A tryptophan on one strand marks this site on the cyclophilin TM1367-like domain-containing protein from a Thermoprotei archaeon, which also offers a hydrophobic patch, a glycine pair and several charged side chains. The binder is a nanobody. Every structure and outcome here reflects how a prediction model sees the interface, and none was measured in a lab.

Target: MLLSEKLKVIEVYKGAPEAIRKIIFSNPKYRVEIEIPEEIFDRIGGEEKIAPGHELLFQISSEKIDPKDWDLYAWGLPYIIKEKEEGKKILISMGGLQCIITSSEKIDLKLMEKIYLMIKVL

Starting nanobody: QVQLVESGGGLVQAGDSLRLACAASGITFRLYDMGWFRQAPGKEREYIARINAFYDTTYYADSVKGRYTISRDNAKNTAYLQMNSLKPEDTANYYCAAEGVFLVKGDTYEEEYWGQGTQVTVSS

Here is the predicted structure of the unmutated complex.
């Protein structure tokens, strides 16, 4: 388990140009911005369940996990890790869509090694 | 039930063109990366082209770059491979594949699906 956190939705907005939703969620340790297809966003609850102030579980694993208990399961490749004084920034590609993690905590991710991202809407 | 059905293969002469099609059913097509592989007798399977579900970013193997063009039509749930300037070395079974990055609870659980293949034979 590389990351397992309860995060609060900060902002939800539409990405251009295609039907893509951008979701920003955070806690004191992590800030996550994720792009997902509008159809996926709607199928996991849409604006009624994913709106500012709502909570979700976010998990990253290097190993394949049984997806049946998760609302959304995705594959990704970390392709950039930036170290900064205030923490680190990790860019993950999910078939060309982005997941961006800003963290004051260490995450043991390896560049270009496949990882699994999971979301459960609370 | 997921199905990927290739068509458009056949026997052609060197220098000719062919267009392969891969019709998909049983998946939400626009969410899948589509790819083409080929396998000649006695050789390893070669990943020759891919088109991403988002932004239509493409990849081509060096062996086909400049001669092959992959495309997709989301309204028809179909991926295409345009093959130009065919050579005898292009003779192979051509397979399409669909690779999903996202899985929503309740969906069929497979990272990838494969077609049965279509034969392309290029005579000199």
């Amino acid at each position: 388990m590389l990351l397992s956190e309860k995060l609060k939705v900060i902002e939800v907005y539409k990405g251009a140009p295609e039907a893509i939703r951008k979701i920003i969620f955070s806690n004191p340790k992590y800030r996550v911005e994720i792009e997902i297809p509008e159809e996926i966003f709607d199928r996991i609850g849409g604006e009624e369940k994913i709106a500012p102030g709502h909570e979700l579980l976010f998990q990253i694993s290097s190993e394949k996990i049984d997806p049946k208990d998760w609302d959304l399961y995705a594959w990704g490749l970390p392709y950039i890790i930036k170290e900064k004084e205030e923490g680190k920034k990790i860019l993950i590609s999910m078939g060309g869509l982005q997941c961006i993690i800003t963290s004051s905590e260490k995450i043991d991710l390896k560049l270009m090694e496949k990882i699994y991202l999971m979301i459960k809407v609370l | 039930q997921v199905q990927l059905v290739e068509s458009g293969g056949g026997l052609v002469q060197a220098g000719d063109s062919l267009r392969l099609a891969c019709a998909a059913s049983g998946i939400t097509f626009r969410l899948y990366d589509m790819g083409w592989f080929r396998q000649a007798p006695g050789k390893e399977r070669e990943y020759i082209a891919r088109i991403n579900a988002f932004y239509d970013t493409t990849y081509y193997a060096d062996s086909v770059k400049g001669r092959y063009t992959i495309s997709r039509d989301n309204a028809k749930n179909t991926a295409y491979l345009q093959m130009n300037s065919l050579k005898p070395e292009d003779t192979a079974n051509y397979y399409c594949a669909a690779e999903g990055v996202f899985l929503v609870k309740g969906d069929t659980y497979e990272e990838e699906y494969w077609g049965q293949g279509t034969q392309v034979t290029v005579s000199s």

Initially, the binder's CDR3 pairs its backbone with target D71, Y73 and W75, and sets F102 among target P37, I40, L72, A74, M94 and L97. CDR1 meets the target helix around E39, while CDR2 lies against target P37, G96 and L97. Each candidate is built on the baseline, the best design so far, and its edits carry forward only if it beats that baseline.

The first candidate, F54M in CDR2 with F102Y in CDR3, is predicted to impair binding. Both phenylalanines lie against target P37 and L97 in the baseline, so the edits may disturb a shared hydrophobic cluster. The new complex is too uncertain to confirm that.

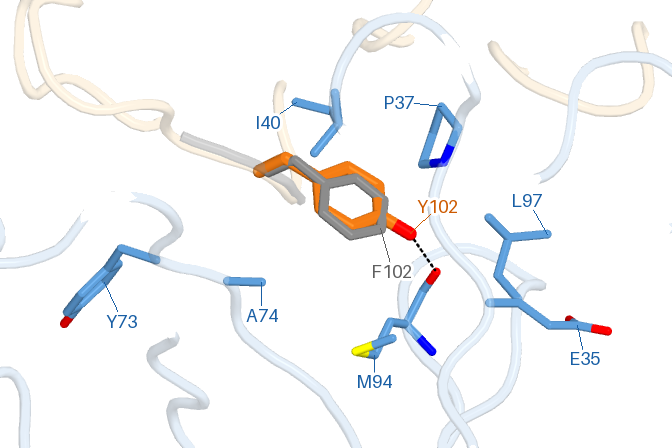
F102Y, with the old side chain gray, the new one orange and target residues including P37, I40 and M94 blue. The close-ups each come from a single predicted structure, whose polar contacts are dashed; some don't hold up in repeat predictions, and the text doesn't count them.

With V101M and F102S in CDR3, predicted affinity decreases. No reliable placement emerges, but serine is probably too small and polar to replace the ring. Methionine may also fit poorly where valine meets target M94 and G95.

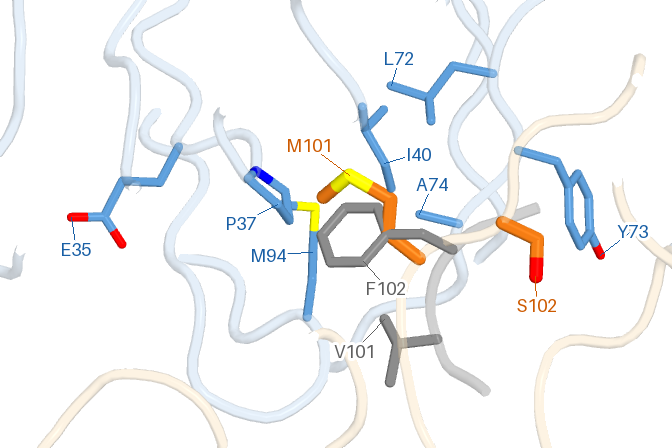
V101M and F102S beside target P37, L72, A74 and M94.

Combining D107N and E111Y in CDR3 leaves predicted affinity about level. Salt bridges to target R43 and K64 disappear, while the tyrosine rests on target K64 and Y73. That packing and new backbone hydrogen bonds elsewhere may offset the lost charge pairs.

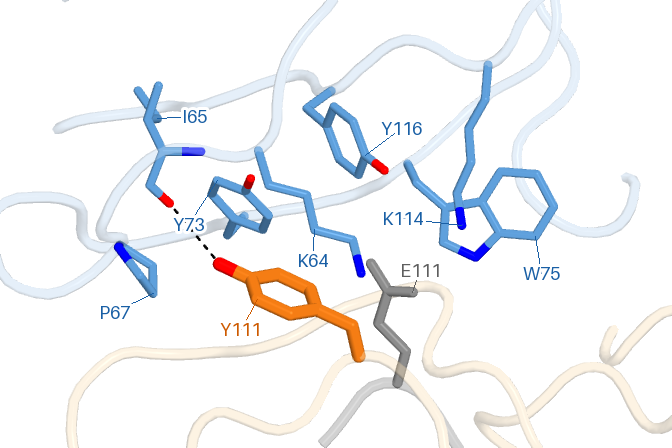
E111Y near target K64, Y73 and W75.

The CDR3 edits V104L and Y109G are predicted to impair binding. Leucine keeps valine's contacts with target I40 and R43 but misses I44, and binder K105 loses its packing against target W70 and D71. Position 109 has no lasting contact either way, though glycine could loosen the loop.

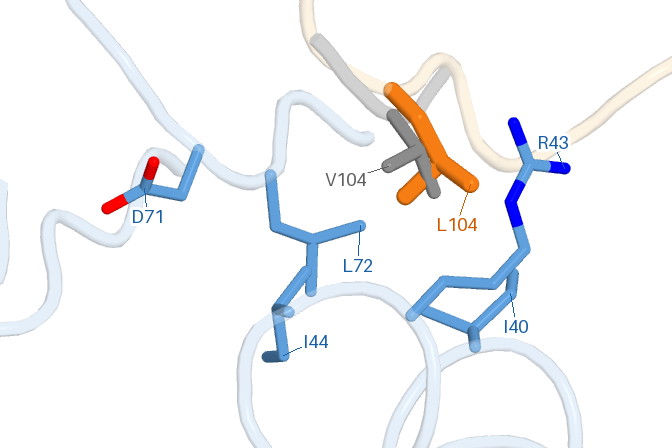
V104L with target I40, R43 and I44.

Predicted affinity decreases for F54Y in CDR2 with G100T and V101L in CDR3. Tyrosine still covers target P37 and L97, threonine only grazes target W75, and leucine adds packing on that tryptophan. These contacts don't explain the decline.

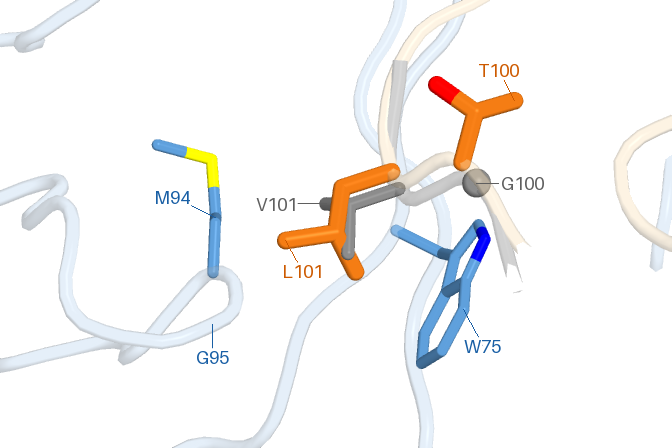
V101L and G100T next to target W75, M94 and G95.

A candidate carrying F54L, F102Y and Y109S is predicted to impair binding severely. The model cannot settle on an arrangement for it. Altering both rings that cover target P37 and L97 is a plausible cause, although an indirect effect of Y109S cannot be excluded.

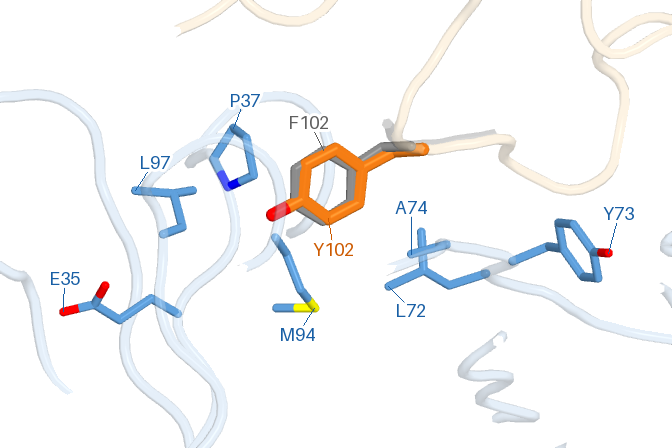
F102Y among target P37, L72, M94 and L97.

When R30P in CDR1 accompanies F54I and F102Y, predicted affinity decreases. Proline gives up the salt bridge to target E39, while isoleucine still touches target P37 and L97. Binder Y102 hydrogen bonds to the backbone of target M94 but no longer packs against M94 or L97, which suggests that the hydroxyl comes at the cost of nonpolar contact.

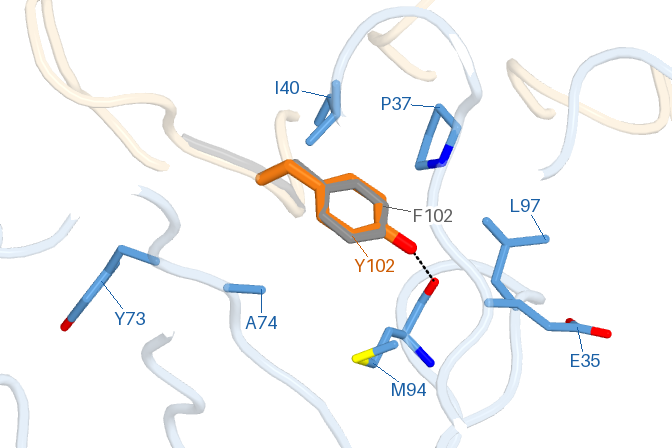
F102Y with target I40, A74, M94 and L97.

R30T in CDR1 plus Y55F in CDR2 makes little difference to predicted affinity. Phenylalanine sits on target G96 and L97 as tyrosine does. The bridge to target E39 goes, so it is either dispensable or offset by a new backbone hydrogen bond between binder F54 and target G95. The starting design remains the baseline.

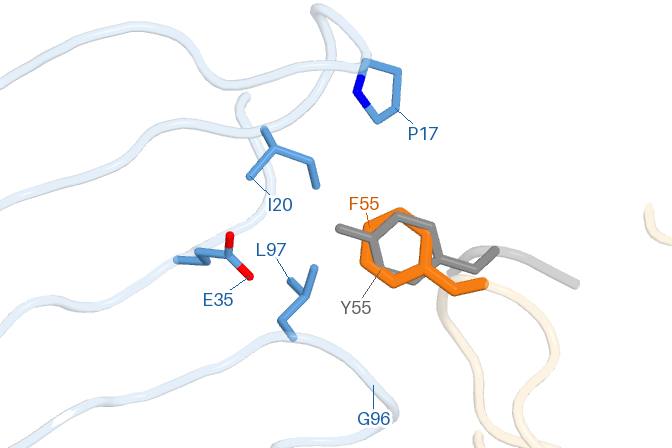
Y55F beside target G96 and L97.

L31F in CDR1 and K105R in CDR3 are together predicted to improve binding. The larger ring adds target E39 to its contacts with P37 and I40. Arginine retains lysine's interactions, forms a salt bridge with target D71 and hydrogen bonds to the backbone of target K68 and D69. Its broad guanidinium group seems well suited to this loop's carbonyls and the neighboring acid. Both edits enter the baseline.

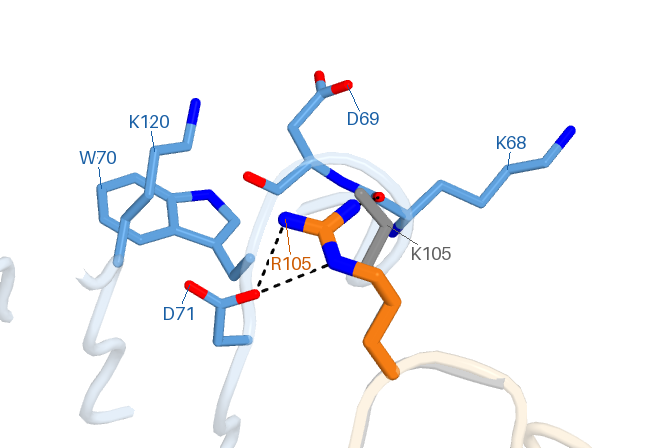
K105R with target K68, D69, W70 and D71.

F54P in CDR2 with L103F in CDR3 decreases predicted affinity. Proline, which has no amide hydrogen, loses the backbone bond to target G95 and keeps only the packing on target L97. At binder position 103, side-chain contact shifts from target P67 and W75 to Y73. The CDR2 losses look like the likelier cause.

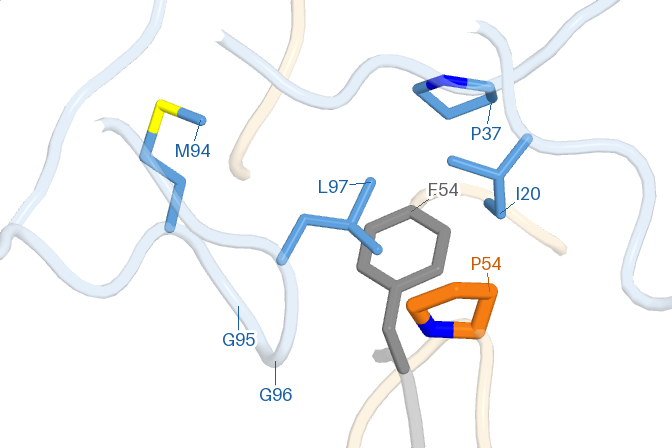
F54P near target P37, G95, G96 and L97.

Y55S in CDR2, joined by G100L and L103H in CDR3, is predicted to improve binding. Serine gives up most of the packing on target G96 and L97, but binder L100 makes a backbone hydrogen bond to target W75, and histidine lies against target Y73. Binder E99 and V104 also reach target W75 and I44, respectively, suggesting a better seated CDR3. All three edits carry forward.

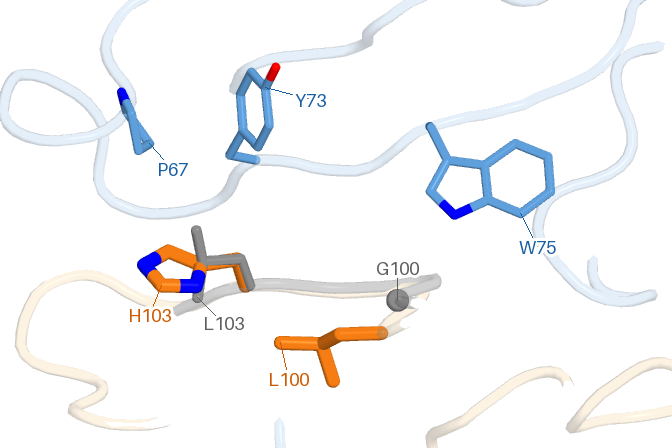
L103H and G100L beside target P67, Y73 and W75.

For H103Y and V104P in CDR3, predicted affinity decreases. Tyrosine adds contact with target P67, but proline largely abandons target I40, R43 and I44. Binder F102 also loses target I40, and binder R105 its bonds to target K68 and D69, as though proline distorts the surrounding loop.

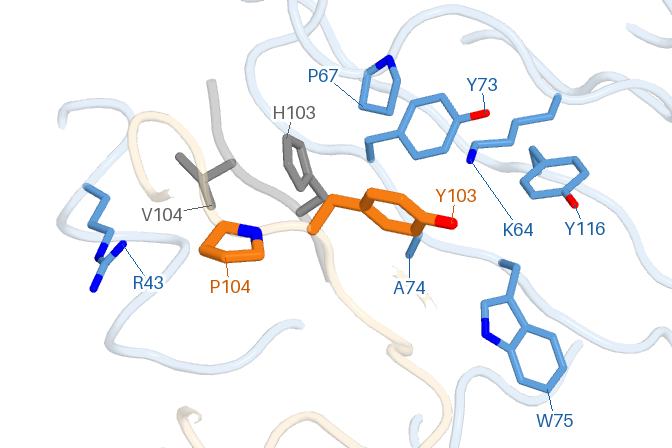
H103Y and V104P with target R43, P67 and Y73.

With T57D in CDR2 and E111L in CDR3, predicted affinity increases. Leucine trades the salt bridge with target K64 for nonpolar contact with target Y73, and binder E112 takes over the bridge. Having both packing and charge pairing may explain the gain, since position 57 has no stable contact before or after. This candidate becomes the baseline.

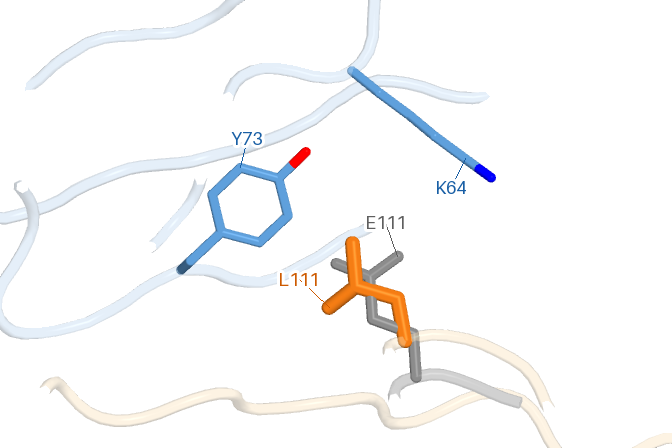
E111L next to target K64 and Y73.

S55D in CDR2 and V101T in CDR3 are predicted to impair binding. Aspartate settles against target G96, while threonine keeps the backbone bond to target W75 but loses contact with target G95. Added polarity may be a poor match for this uncharged stretch.

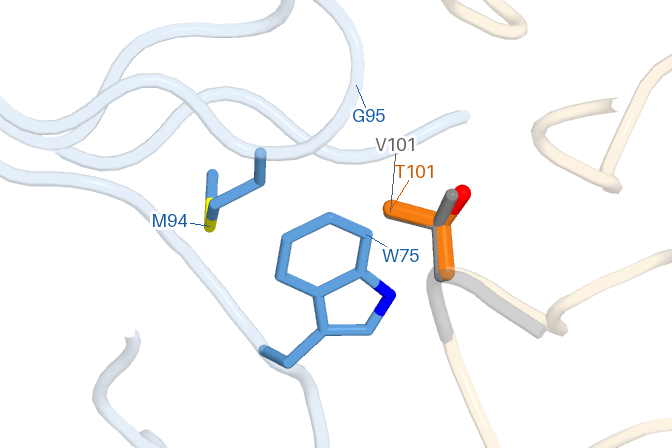
V101T with target W75, M94 and G95.

The CDR2 pair N52E and F54T sharply decreases predicted affinity. Glutamate gains a hydrogen bond to target S93, but threonine loses the ring's packing on target P37 and G95. Its backbone bond survives, which points to the missing bulk or the added charge as the problem.

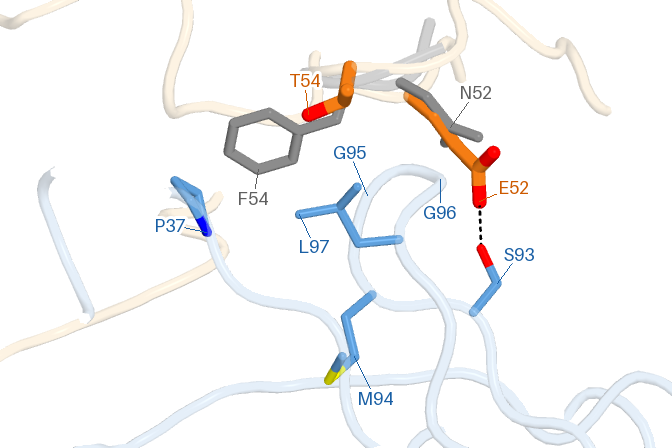
F54T and N52E near target P37, S93, G95 and L97.

Reverting two CDR3 positions with L100G and H103L is predicted to impair binding greatly. Backbone bonds to target W75 and Y73 persist, but leucine lacks histidine's packing against target P67 and Y73, and glycine may make the loop more flexible. The pair evidently matters, though their shares cannot be separated.

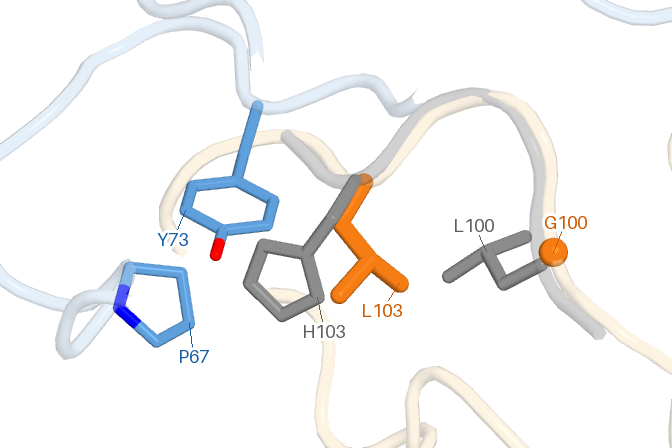
H103L and L100G beside target P67 and Y73.

F54Y, L100T and E112R together bring a large decrease in predicted affinity. Tyrosine loses the backbone bond to target G95, and threonine the one to target W75. Arginine removes the salt bridge with target K64, whose positive charge may now repel it, and binder R30 lets go of target E39.

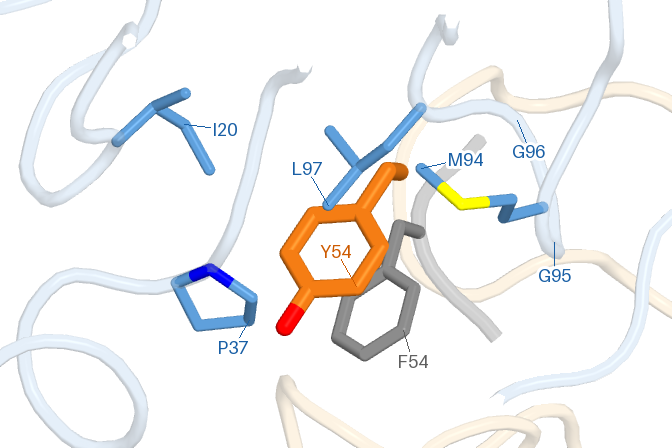
F54Y among target P37, G95, G96 and L97.

A53W in CDR2, with E99D and D107Y in CDR3, is predicted to impair binding heavily. Where alanine only brushes target G95, tryptophan spreads over target P37, G95 and L97, apparently pushing binder F54 aside. The shorter aspartate loses the salt bridge to target K114, and the neutral tyrosine the one to target R43.

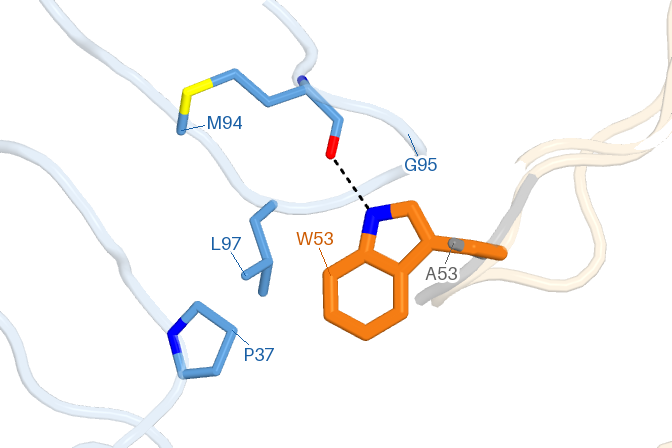
A53W with target P37, M94, G95 and L97.

The best design overall carries L31F, Y55S, T57D, G100L, L103H, K105R and E111L. Its interface is confidently modelled, and its predicted binding is far better than that of the starting nanobody.

Final nanobody: QVQLVESGGGLVQAGDSLRLACAASGITFRFYDMGWFRQAPGKEREYIARINAFSDDTYYADSVKGRYTISRDNAKNTAYLQMNSLKPEDTANYYCAAELVFHVRGDTYELEYWGQGTQVTVSS

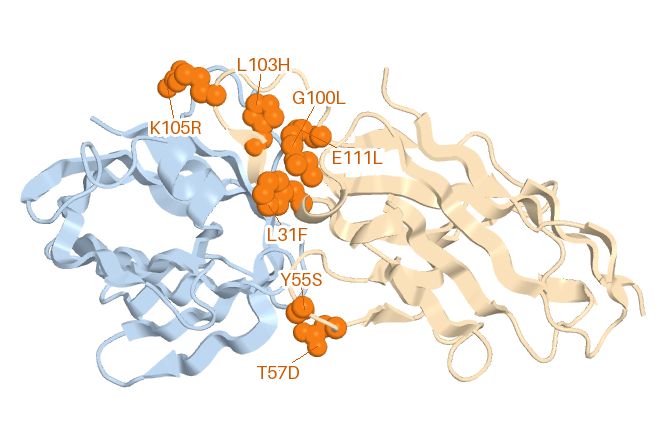
The whole final complex, with the target pale blue, the binder pale orange and side chains that differ from the start as orange spheres.

Because the edits all come in groups, preferences at single positions are inferences. The predictions favor a CDR3 whose backbone pairs with the target strand from D71 to W75, with nonpolar V101, F102 and V104 covering the hydrophobic patch. They also favor binder L100 together with H103, an arginine at 105 facing target K68 to D71, and a leucine at 111 on target Y73. Phenylalanines at binder positions 31 and 54 meet target P37, while acidic side chains at 99, 107 and 112 pair with target K114, R43 and K64, respectively.

The predictions argue against replacing binder F54 or F102, even with tyrosine, and against crowding F54 with a bulky neighbor. They likewise disfavor proline at contact positions, a polar side chain at binder position 101 and a positive charge opposite target K64.